# Side-chain replacements in a minibinder against a SCAN box protein

The target was a SCAN box domain-containing protein from *Denticeps clupeoides*, and the sequence may represent just one domain of it. The site lay toward its amino terminus, on helices and adjoining loops that mix hydrophobic and polar residues.

Target sequence: MSLADEFIQSPSYELLSRCTKDNLLYIAENYAIDLTSEDKKLKESLFKAVEPYRQKFRRLSKTDRITYVEFAREKENLFDRWCTSEHVTSREQLRELVLLEEFKNCVPDAVATYLHDRQVTTLAQAAVCADQYALTHKSVFVPFSSSPSRCIRS

Starting binder, 92 residues: SREIIEAIKKYGGGLFAILPQEALTPPVTRAFIRIILLSIDSDFSQEQILEKMRRYLPRDAYREFMRRYDSLSPEQQEEAFRQYQRFIRRLQ

This is the structural model for those sequences.
């Protein structure tokens, strides 16, 4: 159980005093802190924290500075943080998260960016939106060369 | 009082510990987390932090906080603020 999870379960000043910025951002997501125009900088910080966990998870590679055990633990931690930030609490929600992420990794960057901008949340929605993009943006279509390279990366 | 001062010294969040542990209800806790995160991105003065307390804390919690805060000497109030600032700097 992480420090942040302990705080959410049983709030205390002792736990609060030990929290890192990442712990606090995780707690803030769980409290559904509503951002206002006055809180614009907080909203940007929360967005950066959620997006960095996804990006950090996907970009984390084994280096000589860490062991395989440490690498696995950090990969797992980043994955758990990402799932929490997406409010994943069930097998079905996890399935949707993973399928949607894999879909985005298998499409051309222009399509993936379009899907991100549209804030799609399901695979079905993503597929429909991607088809609509393809119909309205008749650029050179090279599905094999674009898709496989994205699917292999970790 | 003495209990308030001991809590401030013991906990890195200093200023928030003016309210007792049992006051950490979900609305109070949410307000504190919001104020801390806003403080990370801005250098708020003591007066600005107290205004954030007024804005975000539930009314009853704010009144109790201010009652306790006002019972402290100016030196003790400043020390609570310094403890809070130290806590915020650690988070930056």
């Amino acid at each position: 159980m992480s420090l942040a999870d302990e705080f959410i379960q049983s709030p205390s000043y002792e736990l609060l005093s030990r929290c890192t910025k990442d712990n606090l951002l995780y707690i803030a997501e769980n409290y559904a802190i509503d951002l206002t125009s006055e809180d614009k900088k907080l909203k940007e910080s929360l967005f950066k924290a959620v997006e960095p966990y996804r990006q950090k998870f996907r970009r984390l590679s084994k280096t000589d500075r860490i062991t395989y055990v440490e690498f696995a633990r950090e990969k797992e931690n980043l994955f758990d943080r990402w799932c929490t930030s997406e409010h994943v609490t069930s097998r079905e929600q996890l399935r949707e998260l993973v399928l949607l992420e894999e879909f985005k990794n298998c499409v051309p960057d222009a399509v993936a960016t379009y899907l991100h901008d549209r804030q799609v949340t399901t695979l079905a929605q993503a597929a429909v939106c991607a088809d609509q993009y393809a119909l309205t943006h008749k650029s050179v279509f090279v599905p094999f060369s674009s898709s496989p390279s994205r699917c292999i990366r970790s | 009082s003495r209990e308030i001062i001991e809590a401030i010294k013991k906990y890195g969040g200093g200023l928030f510990a003016i309210l007792p542990q049992e006051a950490l209800t979900p609305p109070v806790t949410r307000a504190f987390i919001r104020i801390i995160l806003l403080s990370i991105d801005s250098d708020f003065s003591q007066e600005q932090i107290l205004e954030k307390m007024r804005r975000y804390l539930p009314r009853d919690a704010y009144r109790e906080f201010m009652r306790r805060y006002d019972s402290l000497s100016p030196e003790q109030q400043e020390e609570a603020f310094r403890q809070y600032q130290r806590f915020i700097r650690r988070l930056q």

Every structure and binding effect described here was computed, not measured. Each step altered the binder and compared it with the incumbent, the best design up to that point.

## Step 1: p.Leu19Gln and p.Leu24Phe

Judged against the incumbent, this variant's predicted hold was neither firmer nor looser. Binder loop residue 19 kept its hydrogen bond to target Tyr13, a backbone interaction that need not depend on the side chain. The larger Phe24 retained leucine's contacts with target Pro11, Ser12 and Tyr13 and also reached Phe7.

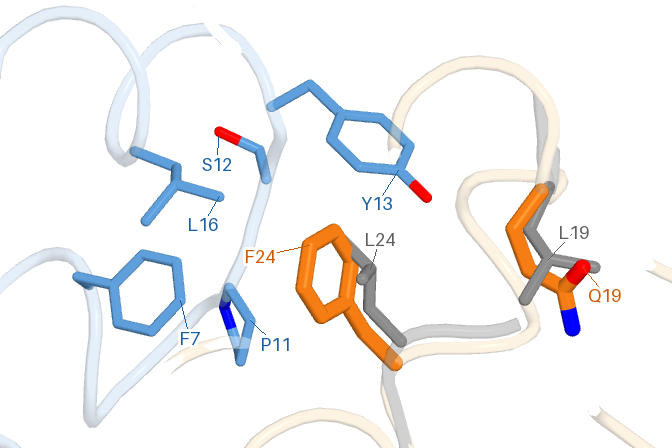
Replacements p.Leu19Gln and p.Leu24Phe near target Phe7, Pro11 and Tyr13, with old side chains gray, new ones orange and target residues blue. Dashes in these pictures mark polar contacts in a single prediction; some don't hold up in repeat predictions, and the text doesn't count them.

## Step 2: p.Tyr11Phe and p.Gln21Pro

After these replacements, predicted affinity was about the same. In binder helix 1, Phe11 lay against target Tyr13 and Glu14 as tyrosine had, suggesting that the ring sufficed. Loop residue Pro21 touched target Tyr13 but lost glutamine's hydrogen bonds to the target backbone at Pro11 and Tyr13.

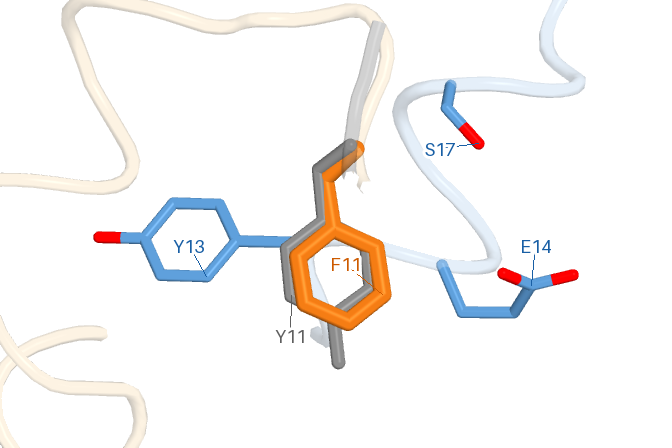
Replacement p.Tyr11Phe beside target Tyr13, Glu14 and Ser17.

## Step 3: p.Leu38Tyr

This replacement pushed predicted binding essentially nowhere. In binder helix 2, Leu38 had only grazed target Asp39 and Leu42. Tyrosine met target Leu35 and Asp39 and hydrogen-bonded to the latter, a gain perhaps offset by the cost of stripping water from polar groups.

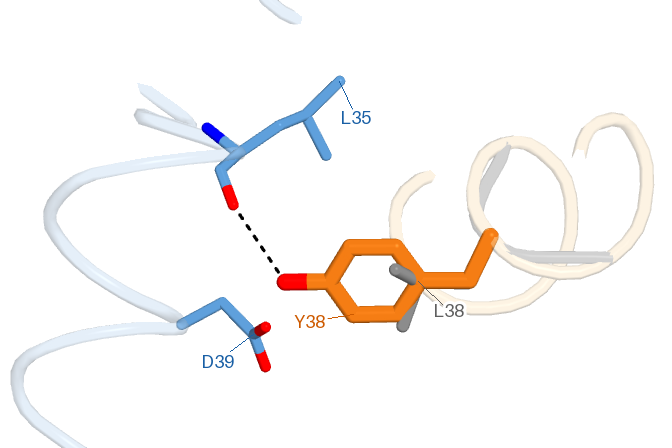
Replacement p.Leu38Tyr with target Leu35 and Asp39.

## Step 4: p.Ile33Val

The valine variant's modelled grip roughly matched the incumbent's. Shortening this helix 2 side chain preserved contact with target Ile27, Ala28 and Ile33 but gave up Phe7 and Tyr31. Binder Thr29 gained a hydrogen bond to target Tyr31, which may have compensated.

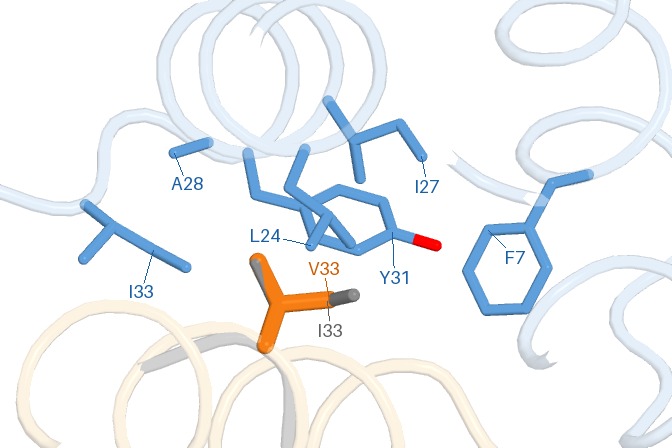
Replacement p.Ile33Val among target Phe7, Ile27, Ala28, Tyr31 and Ile33.

## Step 5: p.Lys52Met

After p.Lys52Met, predicted affinity was higher. Lys52, in binder helix 3, had made no lasting contact, whereas methionine rested against target Leu46. A flexible, uncharged side chain probably suited that hydrophobic surface better, even though binder Ile33 lost target Tyr31 and binder Leu37 lost target Leu25. This variant became the incumbent.

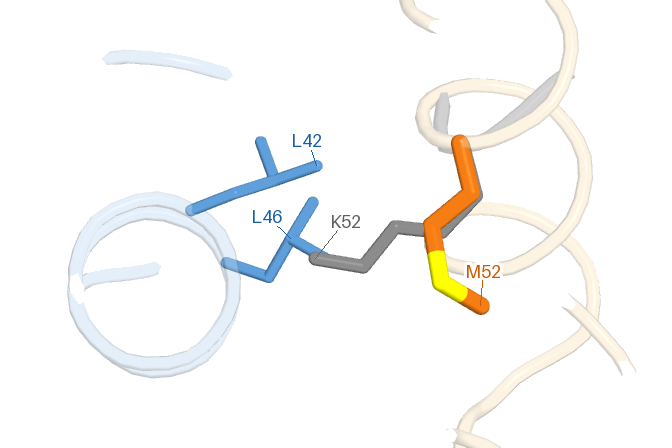
Replacement p.Lys52Met near target Leu42 and Leu46.

## Step 6: p.Arg90Gly

The change to glycine moved computed binding neither up nor down. Arg90, in binder helix 5, had hydrogen-bonded to the target backbone at Ser17 and Cys19, while glycine made no stable contact. Those bonds apparently contributed little, perhaps because water could replace them.

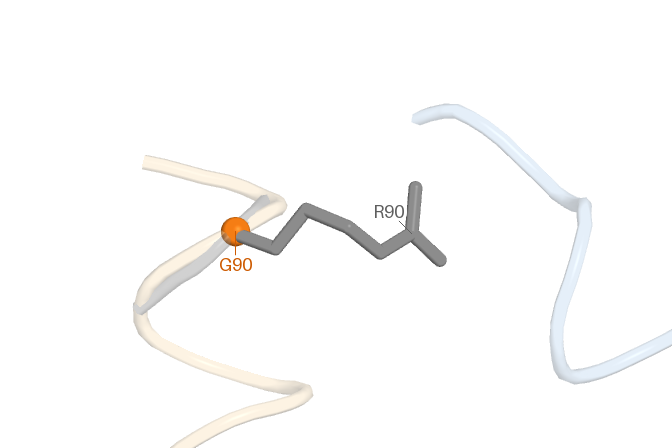
Replacement p.Arg90Gly, with no target residue close enough to be drawn.

## Step 7: p.Gln48Trp

Relative to the incumbent, the predicted hold was essentially unchanged. In binder helix 3, Gln48 had touched target Leu46 and hydrogen-bonded to its backbone. Tryptophan spanned target Lys43 and Leu46 and bonded to the Lys43 backbone instead. The binder shifted, so the bulky ring seemed to exchange one fit for another.

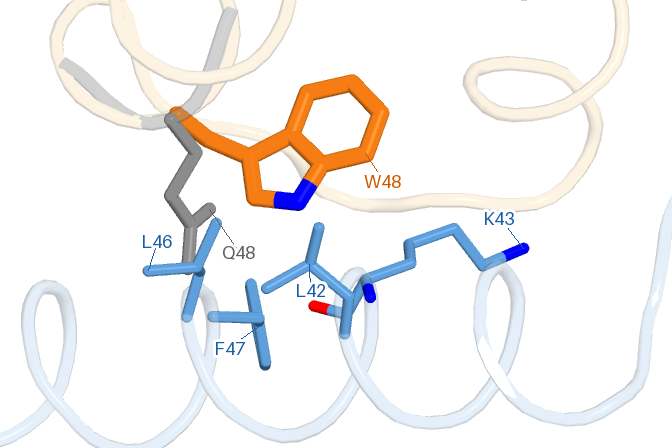
Replacement p.Gln48Trp beside target Leu42, Lys43, Leu46 and Phe47.

## Step 8: p.Phe44Met

With methionine here, expected affinity stayed level. Binder loop residue Phe44 had leaned on target Lys43 and Phe47, while Met44 met Leu46. The two hydrophobic arrangements appeared comparable.

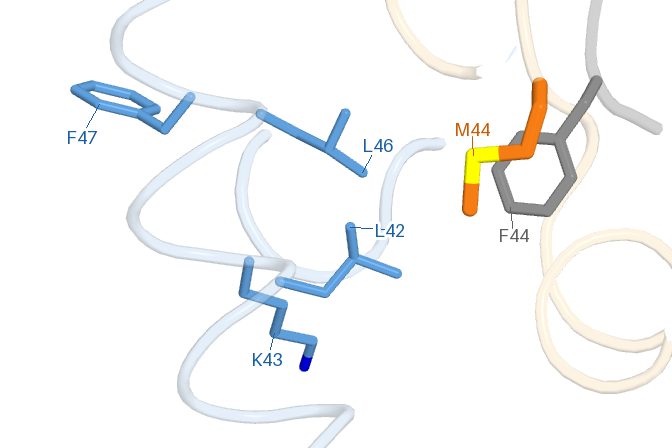
Replacement p.Phe44Met near target Lys43, Leu46 and Phe47.

## Step 9: p.Arg55Lys

This replacement left predicted binding where it was. Arg55, in binder helix 3, had lain against target Leu42. Lysine kept the positive charge but found no regular partner, implying that the original contact was dispensable.

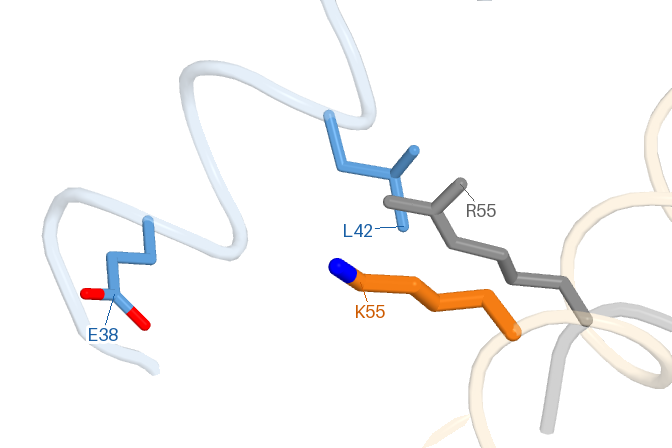
Replacement p.Arg55Lys with target Glu38 and Leu42.

## Step 10: p.Leu24Val and p.Phe32Ile

The variant's computed hold was no firmer or looser than the incumbent's. Binder Val24 kept target Tyr13 but no longer reached Pro11 or Ser12. In helix 2, Ile32 only brushed target Tyr13 and Leu16, whereas phenylalanine had sat against Tyr13. The contacts did not explain why this thinner packing was tolerated.

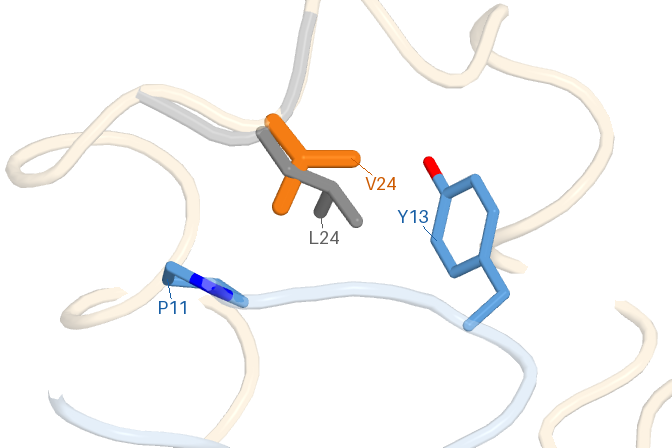
Replacement p.Leu24Val near target Pro11 and Tyr13.

## Step 11: p.Tyr11Phe and p.Glu47Asp

After this pair, modelled affinity was much as before. Binder Phe11 again preserved contact with target Tyr13 and Glu14. In helix 3, Glu47 had touched target Tyr53 and formed a salt bridge with Arg81. The shorter aspartate paired with target Lys56 instead, plausibly an even trade.

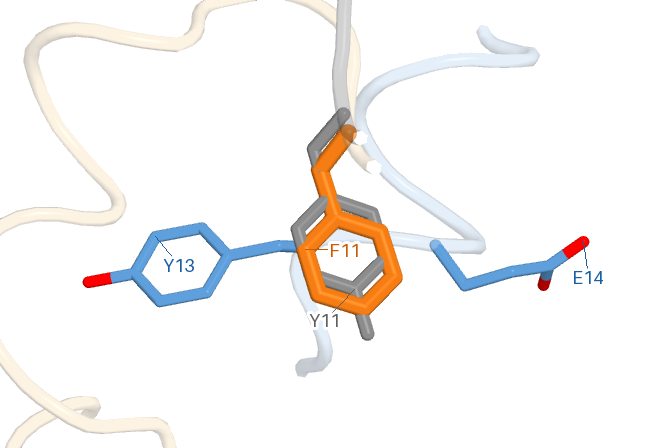
Replacement p.Tyr11Phe against target Tyr13 and Glu14.

## Step 12: p.Leu24Trp and p.Arg30Thr

Together, these pushed predicted binding in neither direction. Binder Trp24 added target Phe7 and Leu16 to leucine's contacts. Thr30, in helix 2, kept target Ile33 but lost arginine's packing and hydrogen bond with Tyr31. Binder Phe16 and Leu19 also lost their backbone bonds to target Tyr13, so gains and losses may have cancelled.

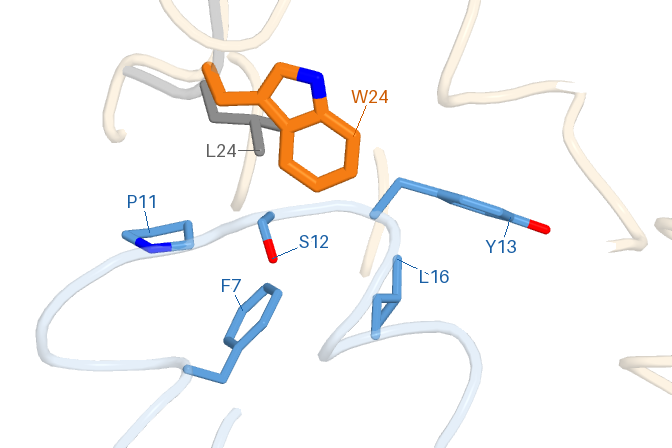
Replacement p.Leu24Trp among target Phe7, Pro11, Ser12, Tyr13 and Leu16.

## Step 13: p.Phe16Trp

Measured against the incumbent in the model, the predicted grip was similar. This binder loop residue kept its backbone hydrogen bond and packing with target Tyr13, and the larger ring extended to target Leu16. The extra aromatic surface apparently offered little.

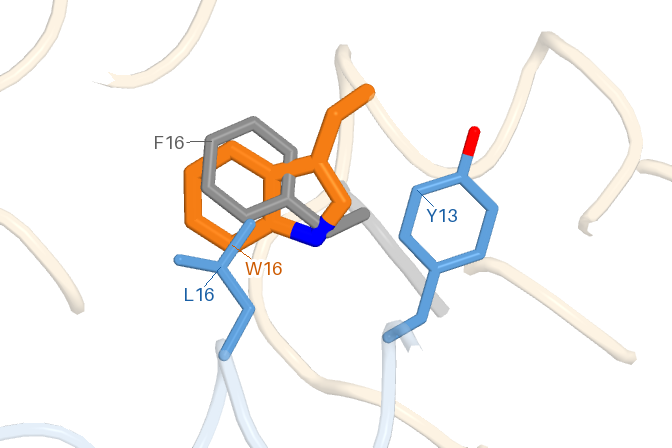
Replacement p.Phe16Trp beside target Tyr13 and Leu16.

## Step 14: p.Leu91Ile

After p.Leu91Ile, predicted affinity was comparable. In binder helix 5, leucine had rested on target Thr20 and Leu24, while isoleucine, branching closer to the backbone, merely skimmed target Cys19, Lys21 and Leu24. A close fit here seemed unnecessary.

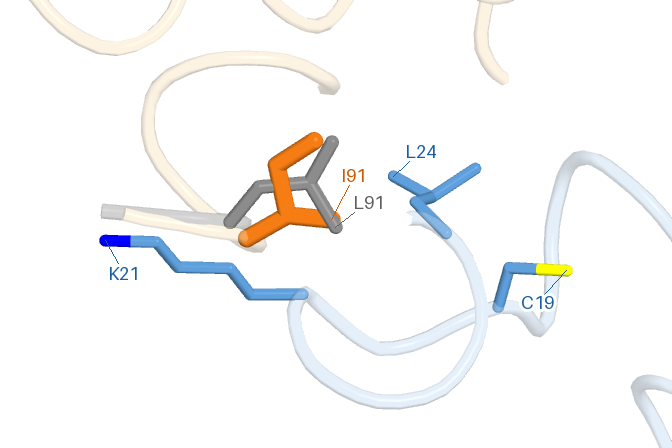
Replacement p.Leu91Ile near target Cys19, Lys21 and Leu24.

## Step 15: p.Gly13Leu and p.Phe16Leu

These replacements pushed predicted binding upward. Binder loop residue Gly13 had lacked a consistent contact, but leucine settled against target Tyr13, Leu16 and Ser17. Binder Leu16 kept the backbone bond to target Tyr13 while giving up phenylalanine's packing. The pose moved, and binder Ile33 and Leu37 regained target Tyr31 and Leu25, respectively.

New hydrophobic burial was a plausible cause, with the smaller residue 16 perhaps making room, but neither replacement was tested alone. Both joined Met52 in the new incumbent.

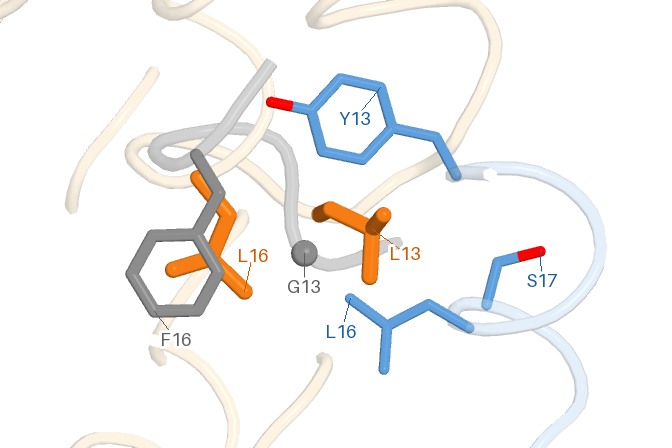
Replacements p.Gly13Leu and p.Phe16Leu with target Tyr13, Leu16 and Ser17.

## Step 16: p.Ile8Phe and p.Thr29Val

Against the new incumbent, the expected hold was neither tighter nor weaker. Binder residue 8, in helix 1, made no persistent contact in either form. Val29, in helix 2, matched threonine's shape and its contacts with target Phe7, Pro11 and Tyr31. The pose shifted, with binder Tyr56 gaining target Leu42 and binder Ile33 losing target Phe7 and Tyr31.

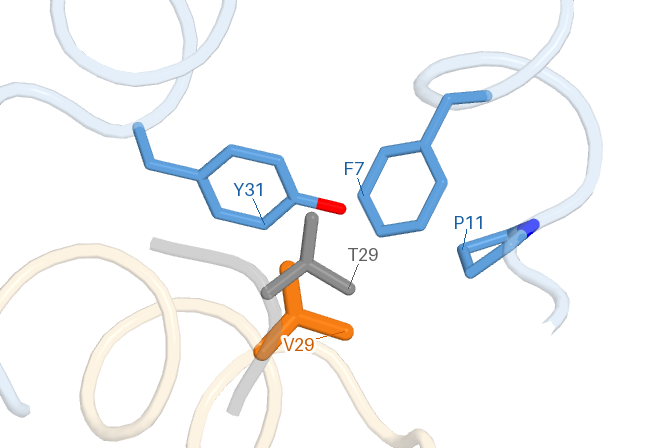
Replacement p.Thr29Val near target Phe7, Pro11 and Tyr31.

## Step 17: p.Thr29Val

With this replacement alone, computed affinity was again about the same. Valine retained the same target partners, and a similar exchange of contacts accompanied a shift in pose. The binder's threonine hydroxyl therefore appeared optional.

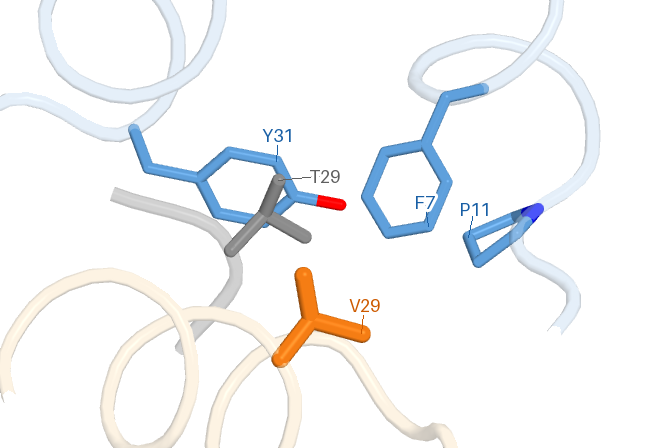
Replacement p.Thr29Val alongside target Phe7, Pro11 and Tyr31.

## Step 18: p.Ala17Val

This replacement gave predicted binding no clear push. Binder loop residue Ala17 had scarcely reached target Tyr13, whereas valine made fuller contact as the binder repositioned. That ring already had several binder neighbours, so another may have added little.

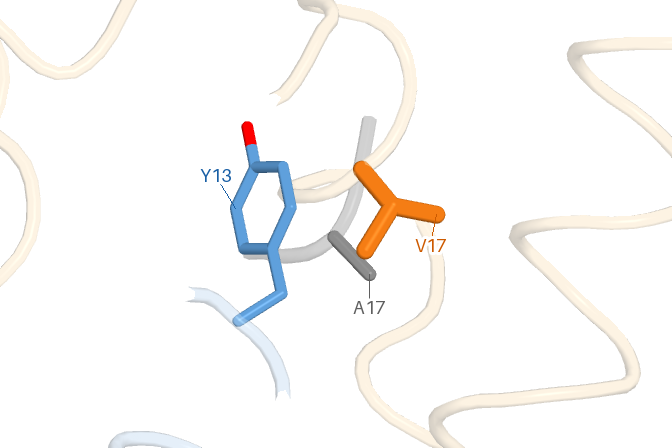
Replacement p.Ala17Val beside target Tyr13.

## The resulting design

The best design came from step 15 and carried p.Gly13Leu, p.Phe16Leu and p.Lys52Met. It was predicted to bind far better than the starting binder, with a confidently modelled interface.

Final sequence: SREIIEAIKKYGLGLLAILPQEALTPPVTRAFIRIILLSIDSDFSQEQILEMMRRYLPRDAYREFMRRYDSLSPEQQEEAFRQYQRFIRRLQ

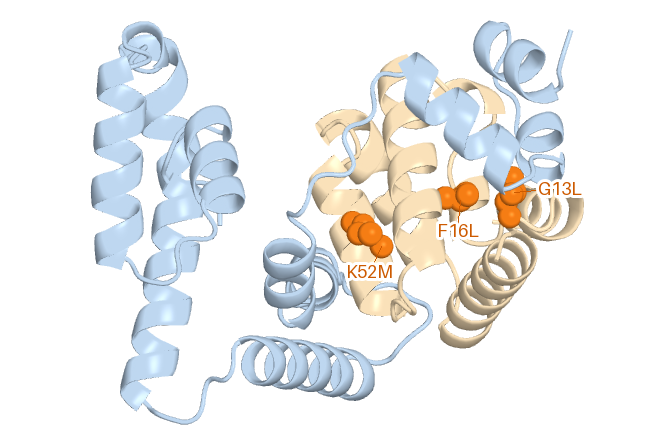
The final complex, with the target pale blue, the binder pale orange and side chains differing from the start as orange spheres.

## What the predictions favored

The predictions favored nonpolar side chains at previously idle binder positions facing hydrophobic target surface. These were methionine at 52, which lay by target Leu42 in the final model after first meeting Leu46, and leucine at 13, accompanied by leucine at 16, beside target Tyr13 and Leu16.

Target Tyr13 was a hub, surrounded by the binder's ring at 11, hydrophobic residues at 13, 24 and 32, and backbone hydrogen bonds involving 16 and 19. Binder helix 2 supplied the other broad contact: a small branched residue at 29 and aliphatic Ile33, Ile36 and Leu37 covered target Phe7, Leu16, Leu25, Ile27, Ala28 and Tyr31.

No step plainly lowered predicted binding, so the things to avoid were unproductive rather than forbidden. Enlarging binder residues already at the interface, at 16, 24, 38 or 48, brought no clear gain, and side-chain hydrogen bonds from 21 and 90 appeared expendable. The models preferred covering unused hydrophobic surface to leaving lysine at 52 or keeping the glycine and phenylalanine pair at 13 and 16.